The target was a bacterial protein containing a DUF4123 domain, a domain of unknown function. Its binding site combined strands, the loops around them and parts of nearby helices. The starting binder was a 70-residue miniprotein.

Target sequence: MNGYQQAILMLLGVDTCGKFLVRCVDRWYIDAVAELFPTAPYLQHRADGKRDFWVVKSAKVHLLPSLADVTDWQGFCRGVVELQACLDLWPHKVRGKPIRSPRLRVYGQPELLTQVSSHFLAGPKKLQFLRTHTGETCALYYQSPAEVADILGSLHGEPCNHELWARWDALMQQNKPVE

Starting binder: GKKDLLLEIVIPLKPEEKKIADNIFFNLTSLAEKHIDSAYPDEKVYVKLKERYSPEEDAYFVTLNLSIYE

In silico complex, binder last:
Amino acid sequence: MNGYQQAILMLLGVDTCGKFLVRCVDRWYIDAVAELFPTAPYLQHRADGKRDFWVVKSAKVHLLPSLADVTDWQGFCRGVVELQACLDLWPHKVRGKPIRSPRLRVYGQPELLTQVSSHFLAGPKKLQFLRTHTGETCALYYQSPAEVADILGSLHGEPCNHELWARWDALMQQNKPVE
Amino acid sequence: GKKDLLLEIVIPLKPEEKKIADNIFFNLTSLAEKHIDSAYPDEKVYVKLKERYSPEEDAYFVTLNLSIYE
Repeated sequence: MNGYQQAILMLLGVDTCGKFLVRCVDRWYIDAVAELFPTAPYLQHRADGKRDFWVVKSAKVHLLPSLADVTDWQGFCRGVVELQACLDLWPHKVRGKPIRSPRLRVYGQPELLTQVSSHFLAGPKKLQFLRTHTGETCALYYQSPAEVADILGSLHGEPCNHELWARWDALMQQNKPVE
Repeated sequence: GKKDLLLEIVIPLKPEEKKIADNIFFNLTSLAEKHIDSAYPDEKVYVKLKERYSPEEDAYFVTLNLSIYE
């Protein structure tokens, strides 16, 4: 099991009563999830003009990986970023000129974020403790365009969720100084 | 309008795993936000997160639903 697979299994929290279920109208999302499991996705028809679901179920009970088992940190960090990070544009000024720059916010539990951040191609960041409607959690904020590019460039690889990398490419095309 | 379910994720938790439910909720919320931004940036999407204990299965079920109204 490579680090990418370990990240997905840990973050989806599979292996409790034996199975998890993901279903989605969007095939690309199910294909990305299904690539991580030995179970092939299947089509579930819905009535009355509703779109069909694509479905992935865990076929077998698996032992959940722990952080102590991770040796492929590039793959693991890629999986964590793909599932737990928000990539957006944030407005600020450079030399008085307004611009929008890429920002990477990685969410997770403190131990997870401490471990993945030590493997990012970036300097250390302080954990930001956040209050959500369901409780408390943590985030890492990367707001320098250079460090966002370094992190994502260092994690680029296979397998991957192509949607994240298409979004990154689109943001790079839009991340030019405002006139 | 008519409700249409777009995404459902169901994660069973053993009773001894209940204390990680908030982490599971956070993971599912992050996935939901990413999925909405990627696929439905101009839509009003409704998010439902719930936890339910099943005495018969002796398990907690954490469920995420994303829906739209058409």

The binder's first strand paired with the target strand around L21, R23 and V25, while its first helix lay against target residues including L11, Q109 and T137. Every structure here, and every rise, fall or tie in affinity, came from computation rather than experiment.

## Design 1

P12→Q/F25→K/L28→F/L64→Y gave a predicted gain over the starting binder. On the first strand, P12 had rested against the target's C17, K19 and F20. Glutamine has the backbone NH that proline lacks, and Q12 formed a backbone hydrogen bond with K19, plausibly extending the strand pairing. Binder F28 grazed target L12, while positions 25 and 64 made no lasting contact. No single mutation could be credited, and all four entered the working design.

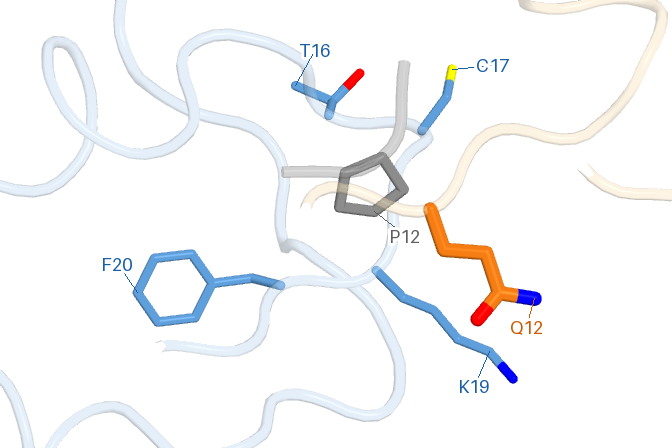
P12→Q beside target T16, C17, K19 and F20, with the old side chain gray, the new one orange and target residues blue. Only one of the repeated predictions is pictured each time, with dashes for its possible hydrogen bonds; the text goes by what most predictions agree on, which may be fewer bonds.

## Design 2

With L6→N/I11→P, predicted affinity was far lower, and no reliable bound structure emerged. Binder L6 had paired with and packed against target V25, and I11 had touched target F20. Polar asparagine and rigid proline may each have undermined the strand.

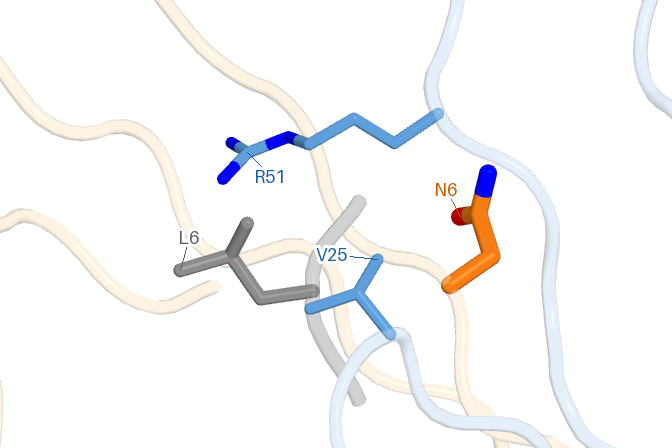
L6→N near target V25 and R51, with the variant overlaid on the earlier pose.

## Design 3

N23→S left predicted affinity about level. Like asparagine, serine hydrogen-bonded from the binder's helix to target Q109, and it added a backbone hydrogen bond there. Either small polar residue seemed adequate, and N23 stayed.

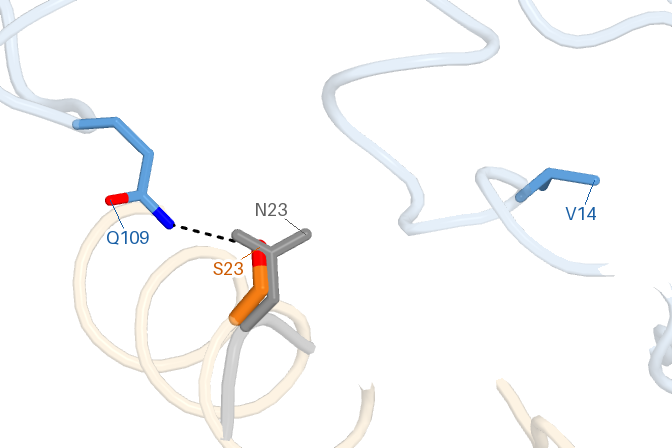
N23→S with target V14 and Q109.

## Design 4

E8→K/T29→S/I36→V/D37→S brought a large predicted loss. Binder E8 and D37 had formed salt bridges with target R23 and R105. Both bridges vanished, and K8 put a positive charge near R23. S29 hydrogen-bonded to the backbone of target T134 but covered less of that region, and position 36 stayed out of contact. The binder shifted and lost its V10 pairing with target L21. Removing the acids was a likely cause, and the set was dropped.

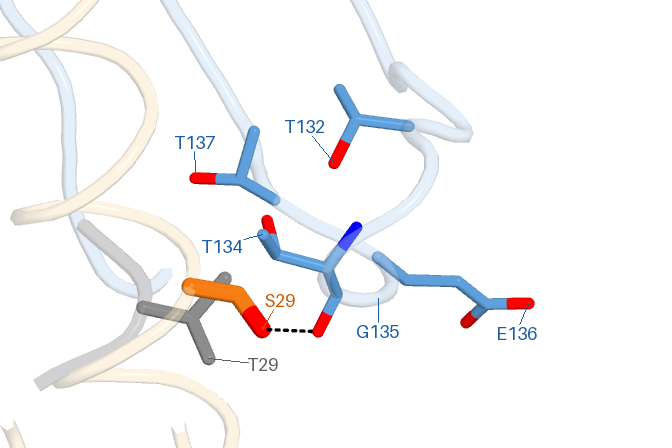
T29→S among target T132 and T134 through T137.

## Design 5

Predicted affinity was higher with A32→G/E33→Q. In the binder's helix, glycine gave up alanine's contact with target T134, and Q33 still lay against target Y107 and T132 but lost the hydrogen bond to T132. Those losses did not explain the gain, although binder T29 now hydrogen-bonded to T134's backbone and binder N27 packed against target L11. Both mutations joined the working design.

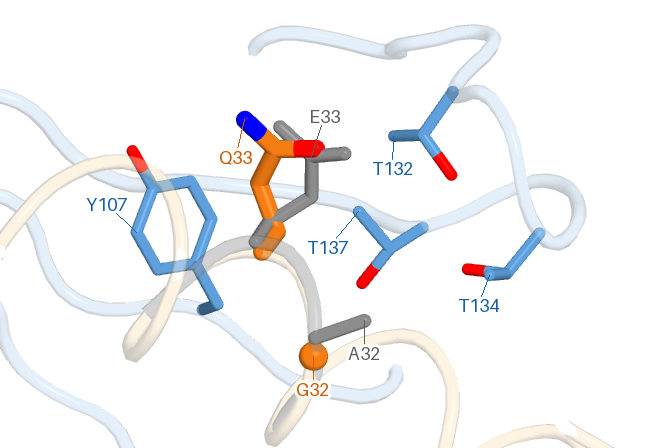
E33→Q and A32→G with target Y107, T132, T134 and T137.

## Design 6

V10→G/Q12→N made predicted affinity much lower. G10 kept the backbone bond to target L21 but had no side chain to pack against it. The shorter N12 only brushed target K19 and lost its backbone pairing. Together they probably loosened this end of the binder's strand, and neither was kept.

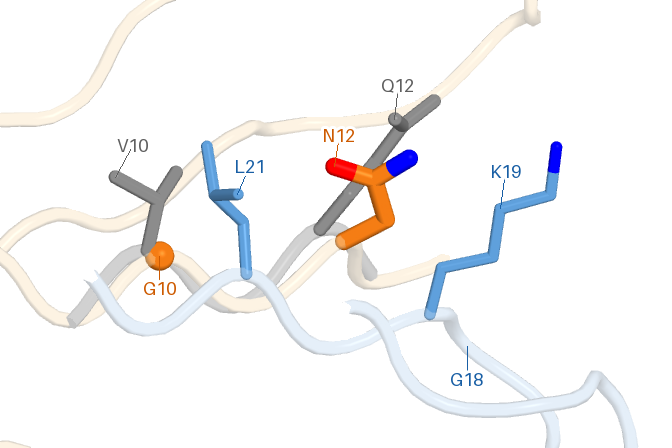
Q12→N and V10→G beside target G18, K19 and L21.

## Design 7

A large predicted loss followed L13→M/F28→L. Binder L13, at the end of the first strand, had leaned on target T16, and F28 had lightly touched target L12. Neither replacement held a contact. These small changes did not clearly account for so steep a drop, and the working design stood.

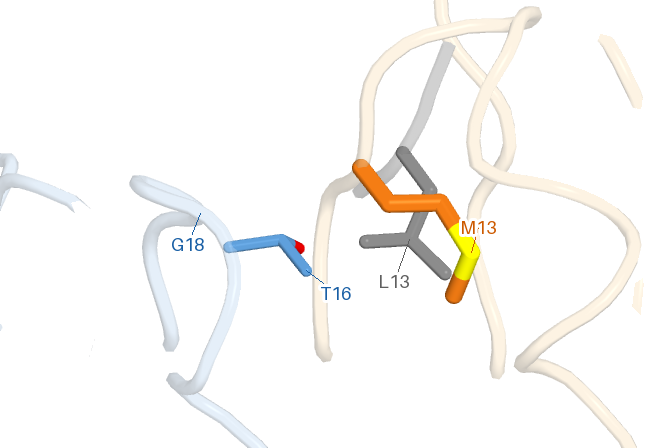
L13→M near target T16 and G18.

## Design 8

F26→M produced a predicted gain. The phenylalanine had spread from the binder's helix across target G108, Q109, P110, E136 and T137. Methionine touched only Q109, where it also made a backbone hydrogen bond. Elsewhere, binder F28 settled against target L12 and binder K34 against target Y107. A slimmer, flexible side chain may have let the helix seat better, and M26 was carried forward.

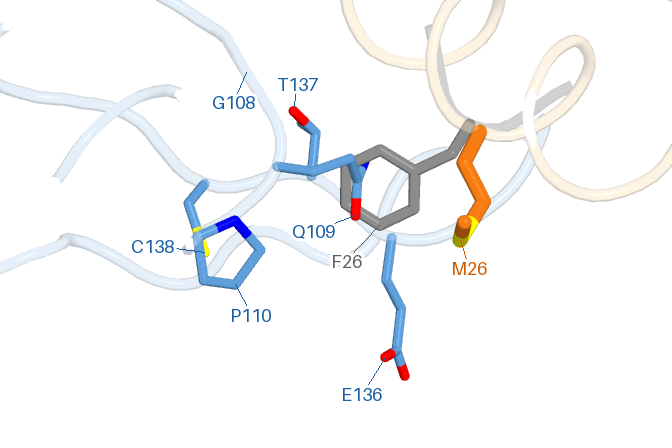
F26→M with target G108 through P110 and E136 through C138.

## Design 9

For V10→I/I20→P/F28→S/T29→I, predicted affinity was far lower. I10 kept its backbone pairing with target L21 but lost the side-chain packing. In the helix, P20 gave up contact with target T16, and S28 no longer reached target L12. I29 packed more broadly but lost the hydrogen bond to target T134. Proline may also have strained the helix. The causes could not be separated, and all four were discarded.

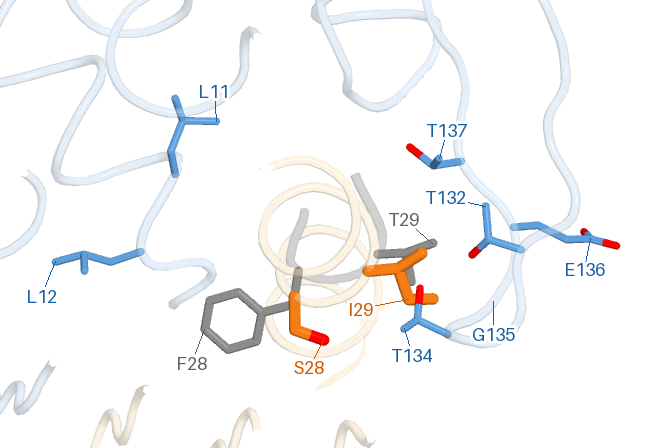
T29→I and F28→S with target L11, L12, T132 and T134 through T137.

## Design 10

I24→G alone caused a large predicted loss. Isoleucine had packed against G13 in a target loop, whereas glycine made no stable contact. The binder moved, separating its M26 from target Q109 and undoing the packing of its Q12 against target K19. The bulky side chain probably steadied the helix as well as touching the target, and it stayed.

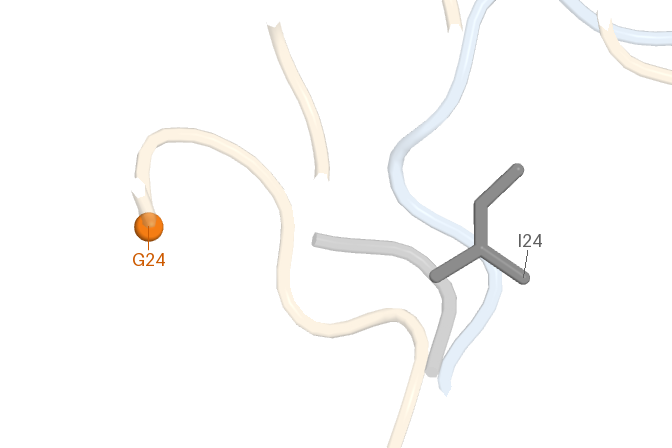
I24→G, with the old binder overlaid on the new pose and no target residue close enough to draw.

## Design 11

With I11→P, predicted affinity was again much lower. Isoleucine had rested on target G13, but proline merely skimmed target V14, K19 and F20. Binder F28 also lost contact with target L12. Proline's restricted backbone probably suited the strand poorly, which may also help explain design 2. I11 was retained.

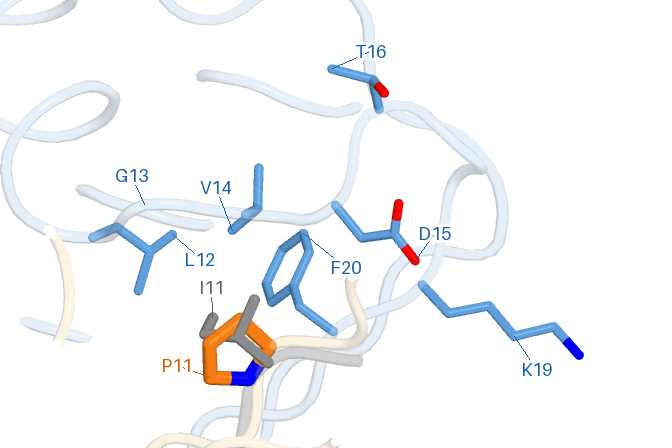
I11→P near target L12 through T16, K19 and F20.

## Design 12

K3→E made little difference to predicted affinity. Both residues, near the start of the binder's strand, only grazed target K50, so the position was probably too peripheral for its charge to matter. The working design kept K3.

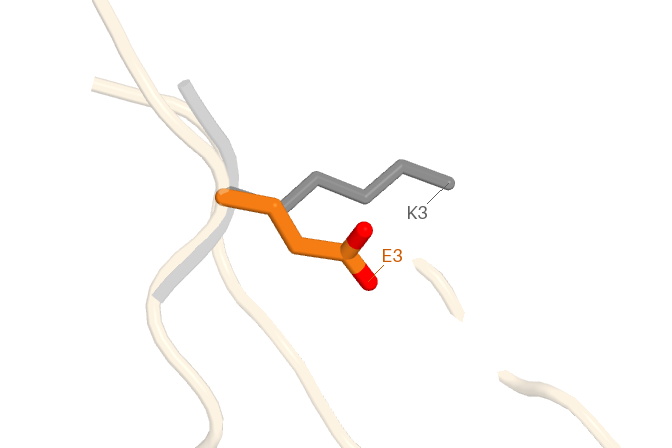
K3→E, with no target residue near enough to be drawn.

## Design 13

L7→T/E8→Y/I9→V/Y40→K resulted in a large predicted loss and no trustworthy pose. Binder L7 had packed against target C24 and Y29, E8 had formed a salt bridge with target R23, and I9 had covered target V22. The loop residue Y40 had been marginal. Shrinking the hydrophobic residues while removing the acid probably weakened the middle of the strand, and the set was rejected.

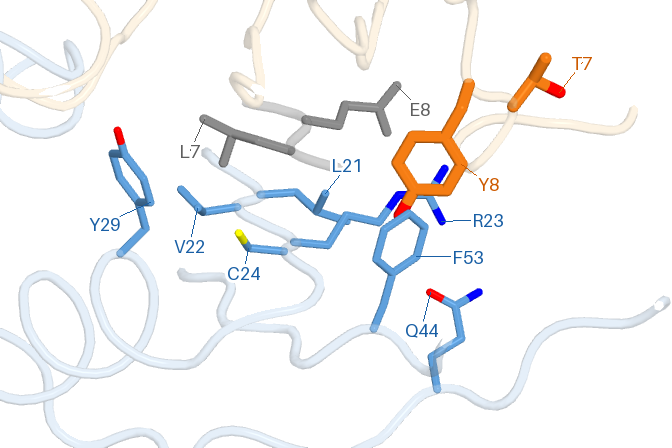
E8→Y and L7→T overlaid on the earlier pose, near target L21 through C24, Y29, Q44 and F53.

## Design 14

Predicted affinity fell steeply with K2→D/D4→E/E8→W/I24→T, and the binder could not be placed with confidence. K2 had hardly touched the target, but D4 had formed salt bridges with target R46 and R51. E4 kept that charge at a longer reach, W8 removed the acid facing target R23, and T24 shrank the side chain facing target G13. The last two echoed earlier losses, though neither was isolated here. None was kept.

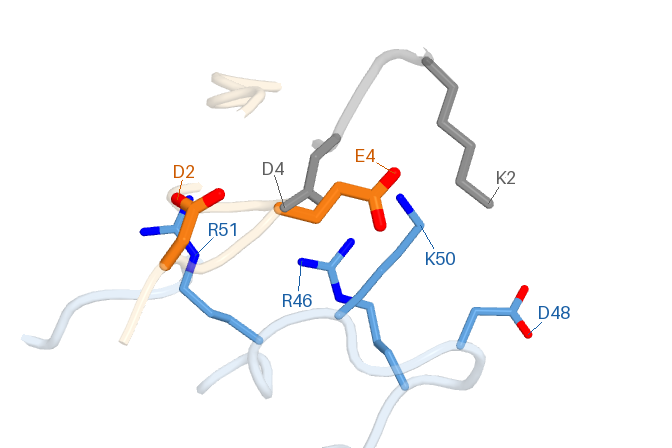
D4→E and K2→D overlaid on the earlier pose, beside target R46, D48, K50 and R51.

## Design 15

L6→I was essentially neutral for predicted affinity. Isoleucine preserved both the backbone pairing and the packing with target V25, suggesting that either aliphatic shape fitted. L6 remained.

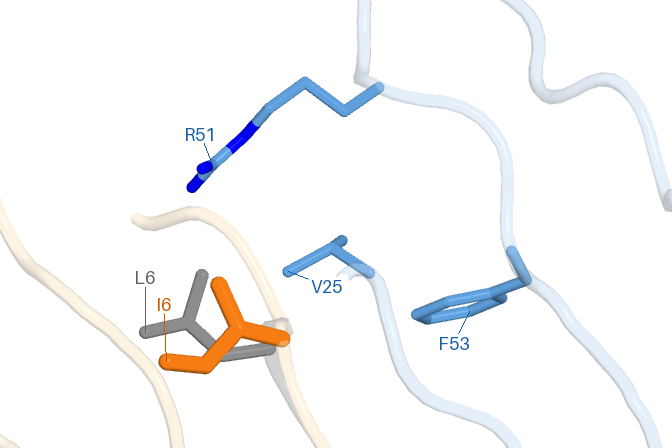
L6→I with target V25, R51 and F53.

## The final binder

The best overall was design 8, carrying P12→Q/F25→K/F26→M/L28→F/A32→G/E33→Q/L64→Y. Its predicted affinity was far higher than the starting binder's, and its interface was modelled with confidence.

Final binder: GKKDLLLEIVIQLKPEEKKIADNIKMNFTSLGQKHIDSAYPDEKVYVKLKERYSPEEDAYFVTYNLSIYE

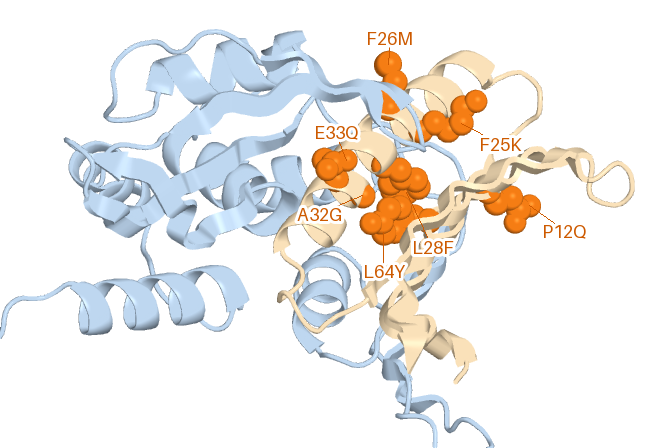
The final complex, with the target pale blue, the binder pale orange and the side chains changed from the start as orange spheres.

The predictions favored a binder strand whose positions 6, 8, 10 and 12 paired with target V25, R23, L21 and K19. The best models had leucine or isoleucine at 6, hydrophobic L7, I9, V10 and I11, and glutamine at 12. Acidic binder residues met the target's arginines: D4 faced R46 and R51, E8 faced R23, and D37 faced R105.

On the binder's helix, the predictions favored isoleucine over glycine at 24 and methionine over phenylalanine at 26, and accepted asparagine or serine at 23. F28 covered target L12, while polar N27, T29, S30, K34 and H35 supplied hydrogen bonds. The clearest things to avoid were proline at 11 and glycine at 24. Replacing E8 or F28 also always accompanied a large predicted loss, though only ever alongside other mutations.